Designing a minibinder against an Actinomycetes single-stranded DNA-binding protein

The target is single-stranded DNA-binding protein from Actinomycetes.

Target sequence: MAGEPVITVVGNLTDDPDIRTTPSGDTVAHFTVASTPRTFDRRSNEWRDSSETLFLRCSAWRQEAEHVAESLTRGTRVIVQGRLRQRTYETRQGEKRTVVECEADEVGPSLRFAGAKVTKESRTSALAGDRFGAAPPAGGAPDRDDGERHAPRESELPF

Starting binder sequence: SAVEEILRVLRERGVSLSIARNLLRQARELKAAYRGSLEAIRAYYRRLLKREPGSRYIKYALYFLERASVDEIIRALERYIEENR

The two are predicted to dock like this:
Amino acid sequence: MAGEPVITVVGNLTDDPDIRTTPSGDTVAHFTVASTPRTFDRRSNEWRDSSETLFLRCSAWRQEAEHVAESLTRGTRVIVQGRLRQRTYETRQGEKRTVVECEADEVGPSLRFAGAKVTKESRTSALAGDRFGAAPPAGGAPDRDDGERHAPRESELPF
Amino acid sequence: SAVEEILRVLRERGVSLSIARNLLRQARELKAAYRGSLEAIRAYYRRLLKREPGSRYIKYALYFLERASVDEIIRALERYIEENR
């Protein structure tokens, strides 16, 4: 954690985020941000796209991963702040490859060219008010087959 | 049918293709791992939900598993993904 470079990158998603559940049950989303800097061309007195595009693979975890997968799609312009990590792996041909990845701490849509609607997660709804998983305050220790007798209602689904 | 009901829910809620693909992948893996036992798969997701009470996609998985077989869930997700390509 300490000492890893922190960066902020702005760019567009190259594809829809790929959300996965690890064997331990943790949720992770992977996505790649394409960032093309603009430079000022003094000859033309105009801003021009740089010829170099940065493709940065990012990951987000747990609830942030779910929000990413629900909210962002291919082409969405995003702002990502996170910690850079370098990893080395071998290809199927035995070649060593080094990649730089970003563990995102914050991810958000850029509002420069688009609008967004924000849906706030309720702490109370997640713990007490959510009929699907909530237990009553008094004496309620539901057994492990409550789901079979008390099927979740459609209104209890997220989104 | 159970397949059509799952499709209706996915469409009305606008479930993202990324979430739908993960649900499909998990359904296939769990079907193989638990030999299609619905009780075992439900128990797996209930354990995960206790660890992650705020997880949205686990709630979808449990909702569908209370109303359909794993095969019906797989078929519905395949159709949803295909029609939204």
């Amino acid at each position: 954690m300490a000492g890893e470079p922190v960066i902020t990158v702005v760019g567009n998603l190259t594809d829809d985020p790929d959300i996965r559940t690890t064997p331990s049950g943790d949720t992770v989303a992977h996505f790649t941000v394409a960032s093309t800097p603009r430079t000022f061309d003094r000859r033309s007195n105009e801003w021009r796209d740089s010829s170099e595009t940065l493709f940065l693979r990012c990951s987000a975890w747990r609830q942030e991963a779910e929000h990413v997968a629900e909210s962002l799609t291919r082409g969405t312009r995003v702002i990502v702040q996170g910690r850079l990590r370098q990893r080395t792996y071998e290809t199927r041909q035995g070649e060593k490859r080094t990649v730089v990845e970003c563990e995102a701490d914050e991810v958000g849509p850029s509002l420069r060219f688009a609008g967004a609607k924000v849906t706030k997660e309720s702490r109370t709804s997640a713990l007490a008010g959510d009929r699907f998983g909530a237990a009553p305050p008094a004496g309620g220790a539901p057994d492990r087959d409550d789901g079979e007798r008390h099927a979740p209602r459609e209104s209890e689904l997220p989104f | 049918s159970a397949v059509e009901e799952i499709l209706r829910v996915l469409r009305e809620r606008g479930v993202s293709l990324s979430i739908a693909r993960n649900l499909l992948r998990q359904a296939r893996e769990l079907k193989a791992a638990y030999r299609g036992s619905l009780e075992a798969i439900r128990a797996y997701y209930r354990r995960l939900l206790k660890r992650e009470p705020g997880s949205r996609y686990i709630k979808y998985a449990l909702y569908f598993l209370e109303r359909a077989s794993v095969d019906e869930i797989i078929r519905a997700l395949e159709r949803y993904i295909e029609e939204n390509r």

All structures and binding effects described here are computed predictions, not measurements.

1. What does Q26D/Y44F do to the starting binder, the first baseline? Gln26 in helix 2 rests against target Thr21, while Tyr44 in helix 3 has no steady contact with the target. Result: Predicted binding is reduced, and the baseline stays. The variant cannot be placed reliably on the target, so contacts cannot explain the loss or assign it to either mutation.

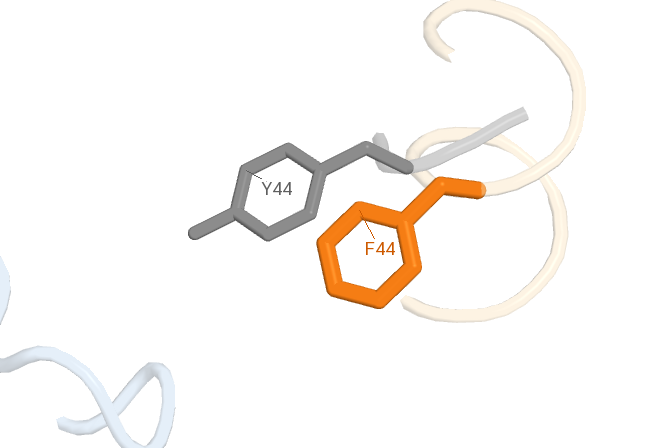
Y44F overlaid on the earlier pose, with no target residue near enough to draw; close-ups show the old side chain in gray, the new one in orange and target residues in blue. Each close-up shows one of several predicted models, with close polar atoms joined by dashes; the text counts only contacts that most of the models share.

2. How does N22G/Y44F fare? Asn22 in helix 2 touches target Ile19 and Arg20 and hydrogen-bonds to target Thr21; binder Tyr44 has no lasting partner. Result: Predicted binding is greatly improved, and this becomes the baseline. Gly22 only grazes target Ile19, and Phe44 makes no steady contact. The binder shifts, and its Arg13 gains a hydrogen bond to the backbone of target Phe159. Removing the side chain at 22 may let helix 2 settle better, though neither mutation is tested alone.

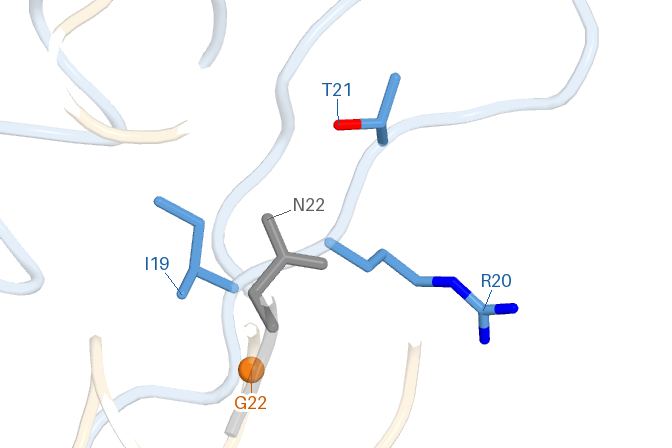
N22G with target Ile19, Arg20 and Thr21.

3. What follows from V9F/E29Q? Val9 in helix 1 lies against target Phe159, and Glu29 in helix 2 forms a salt bridge with target Arg20. Result: The predicted loss is large, and the pair is dropped. No dependable binding arrangement emerges. Crowding by the larger ring or loss of the charge pair could be responsible.

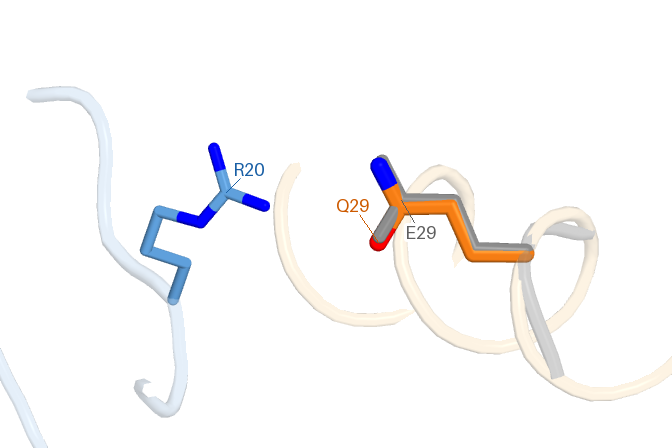
E29Q overlaid on the earlier pose, with target Arg20.

4. What about E29M alone? This swaps the binder's glutamate, paired with target Arg20, for a nonpolar side chain. Result: It is predicted to weaken binding sharply and is not kept. Again the binder has no reliable placement. Both replacements at 29 remove a negative charge, suggesting that attraction to target Arg20 matters in this baseline.

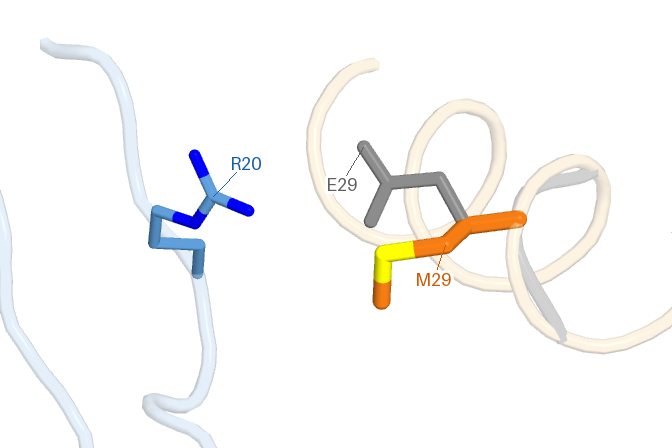
E29M overlaid on the earlier pose, with target Arg20.

5. How does helix 4 respond to R56F/Y57M? Binder Arg56 forms salt bridges with target Glu70 and Glu121, while binder Tyr57 contacts target Ile19, Arg20 and Glu66. Result: The pair is expected to hurt binding and is set aside. Both positions keep their backbone hydrogen bonds to target Glu66, but the salt bridges and the Arg20 contact disappear. Phenylalanine probably suits this acidic patch poorly, although Met57 may share the blame.

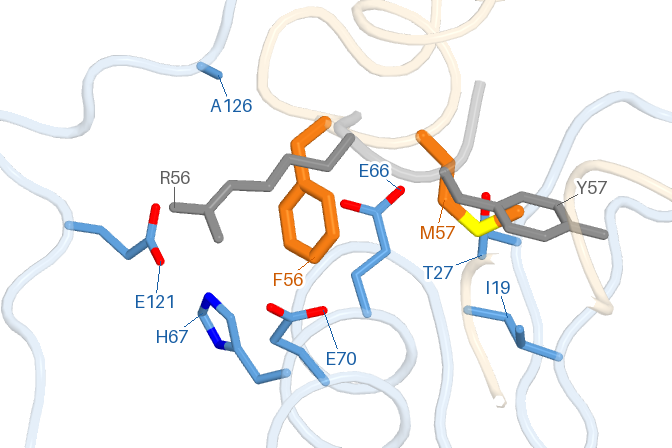
R56F/Y57M with target residues including Ile19, Glu66, Glu70 and Glu121.

6. What is the effect of S18V? Ser18 in helix 2 hydrogen-bonds to the backbone of target Pro17 and touches both that residue and target Ala69. Result: Predicted binding is essentially unchanged, so serine stays. In a shifted pose, Val18 loses the hydrogen bond but contacts target Asp16, Pro17 and Ala69. The added packing may offset the lost bond.

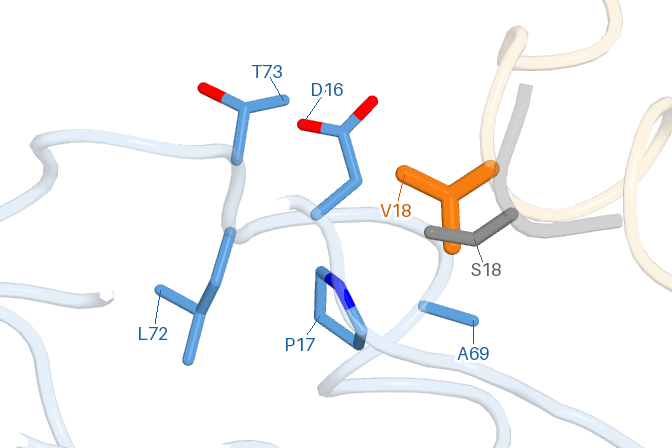
S18V with target Asp16, Pro17, Ala69, Leu72 and Thr73.

7. What happens with R51F in helix 3? Binder Arg51 meets the target through a hydrogen bond to the Ser24 backbone, contact with Gly25 and a salt bridge to Asp26, while lying near its like-charged Arg62. Result: Predicted binding is greatly reduced, and arginine remains. The binder shifts, leaving Phe51 without a steady partner. The likely cause is that a phenyl ring cannot replace arginine's polar bonds.

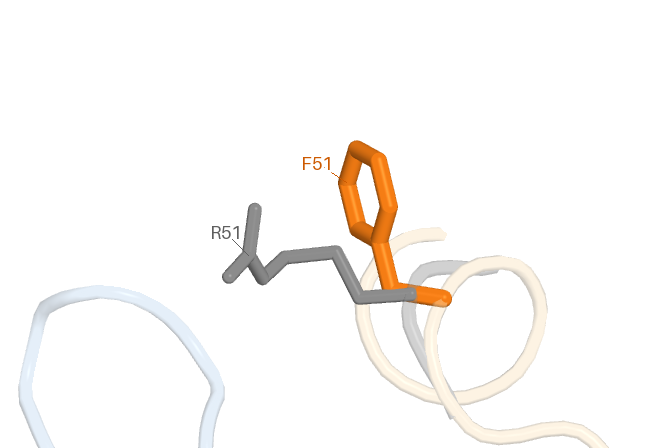
R51F with the old binder overlaid on the new pose and no target residue near enough to draw.

8. How does E52M compare? Glu52, in the loop after helix 3, hydrogen-bonds to target Thr27 and touches target Arg62, close to the target's acidic Asp26 and Glu66. Result: It is predicted to strengthen binding and joins the baseline. Met52 rests against target Asp26. Relief from charge repulsion appears to outweigh the lost hydrogen bonds.

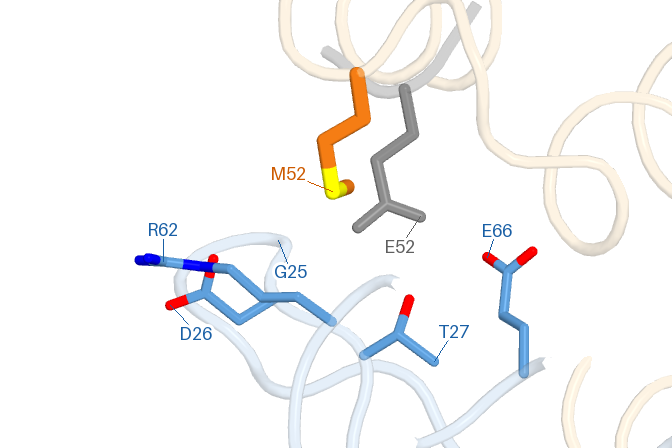
E52M with target Gly25, Asp26, Thr27, Arg62 and Glu66.

9. What does E12R/Q26D/R42M bring? Glu12 in helix 1 touches the like-charged target Glu154, binder Gln26 hydrogen-bonds to target Thr21, and Arg42 in helix 3 has no steady partner. Result: Predicted binding is improved, and all three are carried forward. Binder Asp26 contacts target Arg20 and hydrogen-bonds to both the backbone and side chain of target Thr21, which binder Phe44 now touches too. Arg12 and Met42 make no lasting contact. The added bonding or the removal of repulsion at 12 could explain the gain. Q26D also features in the predicted loss of round 1, so its value may depend on its neighbours.

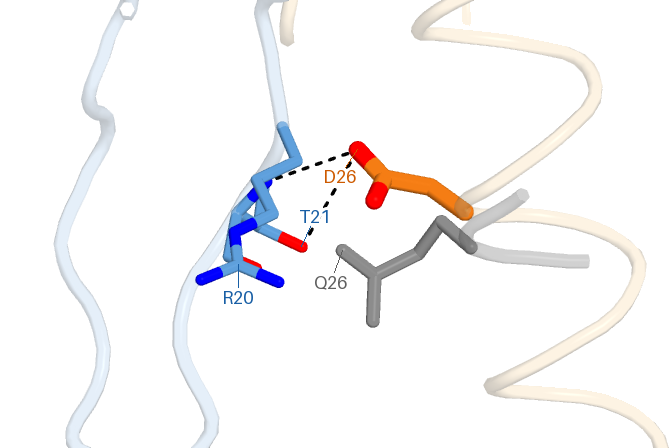
Q26D with target Arg20 and Thr21.

10. Where does R13N/L48F lead? Arg13 in helix 1 touches target Leu157 and hydrogen-bonds to the backbone of target Phe159; Leu48 in helix 3 sits against target Thr21 and Gly25. Result: This is a predicted loss, and the baseline holds. Asn13 only brushes its former partners, and Phe48 keeps target Gly25 but loses Thr21. Either reduction in contact could matter.

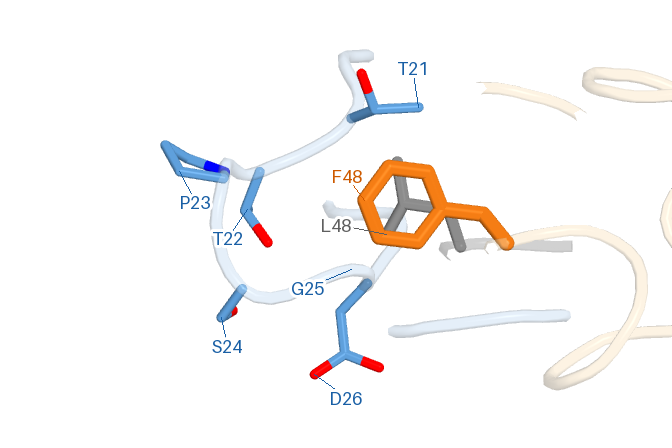
L48F with the target stretch from Thr21 to Asp26.

11. And R13D on its own? This reverses the charge of the binder residue that meets target Leu157 and Phe159. Result: Predicted binding is about the same, and Arg13 is retained. Asp13 has no steady contact, while binder Tyr60 trades target Phe159 for Phe132. The arginine's contacts thus seem dispensable, which points tentatively to L48F as the problem in round 10.

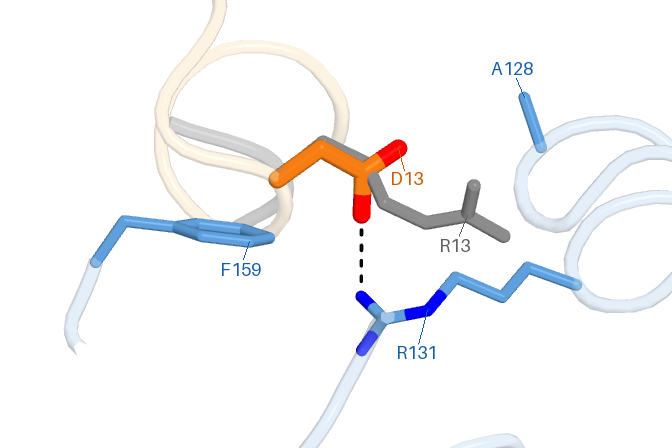
R13D with target Ala128, Arg131 and Phe159, the old binder overlaid on the new pose.

12. How does R51I/S55H/Y57L turn out? Binder Arg51 now hydrogen-bonds to the backbone of target Ser24 and Gly25. Ser55, in the loop before helix 4, hydrogen-bonds to target Glu66, and binder Tyr57 lies against target Ile19, Thr21 and Glu66. Result: The trio is expected to hurt binding severely and is discarded. No trustworthy complex is obtained. Losing Arg51 is a plausible cause given round 7, but the three effects cannot be separated.

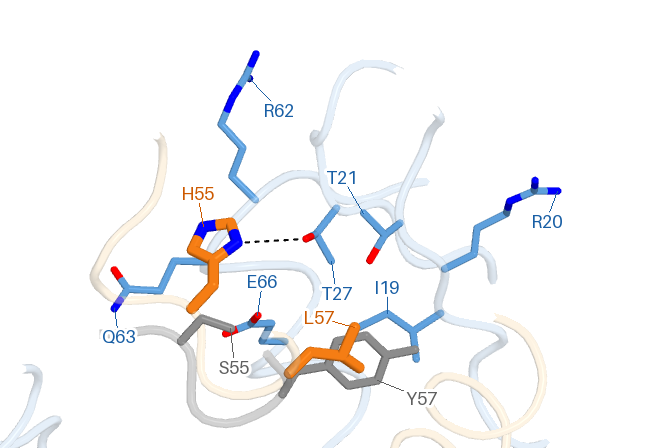
S55H/Y57L with target residues including Ile19, Thr21, Arg62 and Glu66.

13. What does R51Y do? It places a hydroxyl-bearing ring where the binder's arginine bonds to the backbone of target Ser24 and Gly25. Result: Predicted binding falls steeply, so Arg51 stays. The pose moves, and Tyr51 merely skims target Gly25. Every variant replacing Arg51 fares much worse, suggesting that this target loop needs arginine's reach and hydrogen-bond donors.

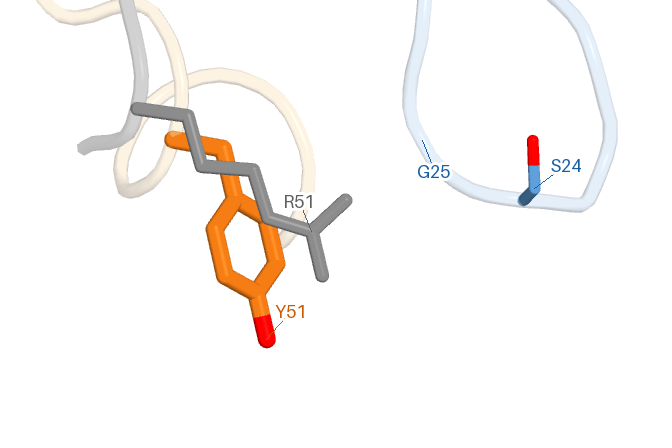
R51Y with target Ser24 and Gly25.

14. What comes of R13F/L17E? Binder Arg13 contacts target Leu157 and Phe159, and Leu17 in helix 2 lightly touches target Asp16. Result: Predicted binding is reduced, and neither mutation is kept. Phe13 nestles against target Phe132, Leu157 and Phe159. Glu17, however, brings a negative charge beside target Asp16, which loses its salt bridge to binder Arg21, and binder Phe44 and Leu48 both leave target Thr21. Repulsion at 17 is a reasonable but unproven explanation.

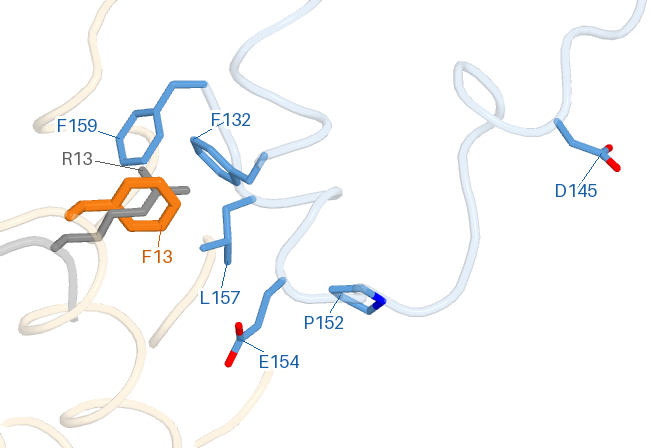
R13F with target residues including Phe132, Leu157 and Phe159.

15. How does L38K affect the design? Leu38 in helix 3 has no steady contact with the target. Result: Predicted binding is effectively unchanged, and the baseline keeps leucine. Lys38 finds no partner either, probably because this position lies outside the interface.

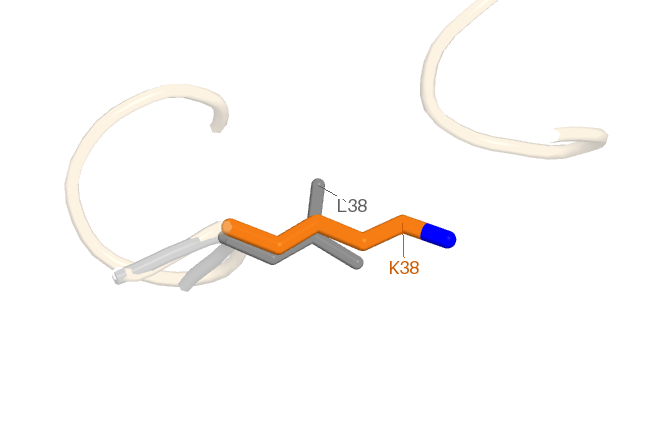
L38K with the old binder overlaid on the new pose and no target residue near enough to draw.

16. What about I19G/G22N/Y63H? In helix 2, binder Ile19 sits against target Ile19, Ala69 and Glu70, and binder Gly22 grazes target Ile19. Tyr63 in helix 4 contacts target Leu157, Pro158 and Phe159. Result: A large predicted loss leaves the baseline in place. The variant has no well-defined position on the target. Lost hydrophobic packing, restored bulk at 22 or a poorer fit at 63 could each contribute.

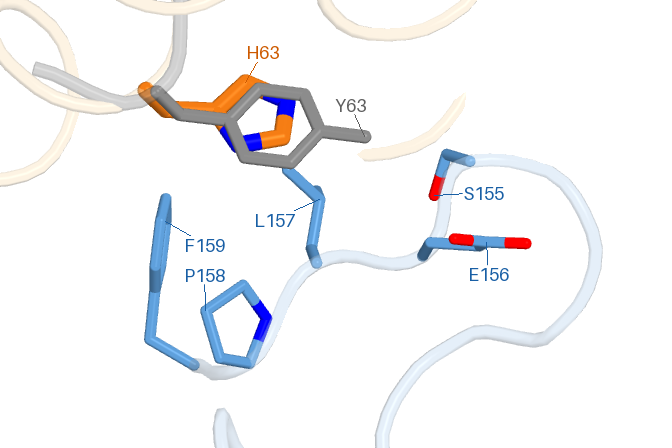
Y63H overlaid on the earlier pose, with target Ser155 through Phe159.

17. What is the outcome of D26Y? Binder Asp26 touches target Arg20 and hydrogen-bonds to the backbone and side chain of target Thr21. Result: It is predicted to weaken binding greatly, and aspartate is retained. Tyr26 makes no steady contact. As the pose shifts, binder Phe44 and Leu48 lose target Thr21, and binder Arg56 loses its salt bridge to target Glu121. The ring is probably too bulky for a site that accommodates aspartate or glutamine.

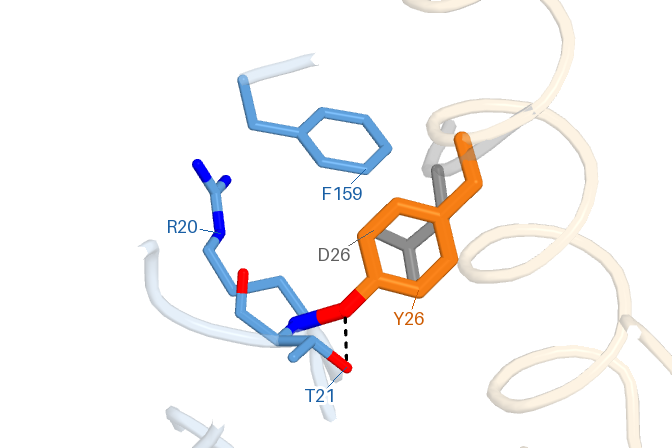
D26Y with target Arg20, Thr21 and Phe159, the old binder overlaid on the new pose.

The best design overall is the baseline from round 9, carrying E12R/N22G/Q26D/R42M/Y44F/E52M. Its predicted binding is greatly improved over the start, and its interface is modelled with confidence.

Final binder sequence: SAVEEILRVLRRRGVSLSIARGLLRDARELKAAYRGSLEAIMAFYRRLLKRMPGSRYIKYALYFLERASVDEIIRALERYIEENR

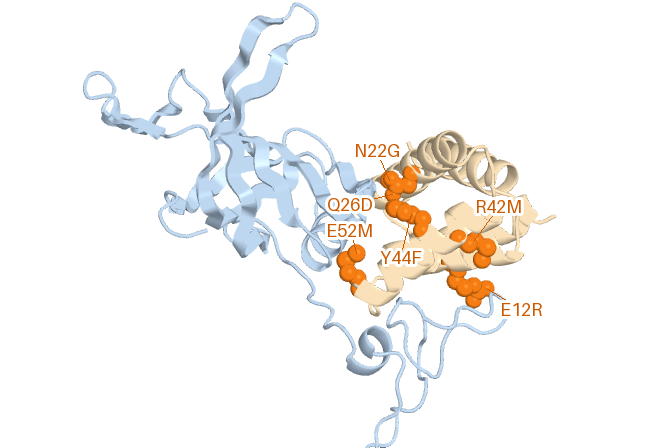
The final complex, with the target in pale blue, the binder in pale orange and side chains that differ from the start as orange spheres.

What does this target want from a binder? The predictions favor a close fit along target residues 16 to 27. On binder helix 2, that means hydrophobic Ile19, tiny Gly22 and a compact hydrogen-bond acceptor such as Asp26, although the evidence for 19 and 22 comes from combined mutations. In the final model, binder Arg21 and Arg25 pair with target Asp16 and Asp18, while nonpolar binder Phe44 and Leu48 cover target Thr21. Binder Glu29 also appears worth keeping, even though its salt bridge is absent from that model.

Further along the binder, the predictions favor arginine at 51 to bond with the backbone of target Ser24 and Gly25, and uncharged methionine at 52. Binder Ser55 and Tyr57 hold target Glu66, positively charged binder Arg56 pairs with target Glu70 and Glu121, and the binder's aromatic Tyr60 and Tyr63 meet the target's tail around Phe159.

Binder positions 13, 18 and 38 each tolerate the single mutation tried. The predictions argue against aromatic rings at 51, a bulky ring at 26 and an acid at 52. Less certainly, they also disfavor an acid at 17 and the loss of positive charge at 56.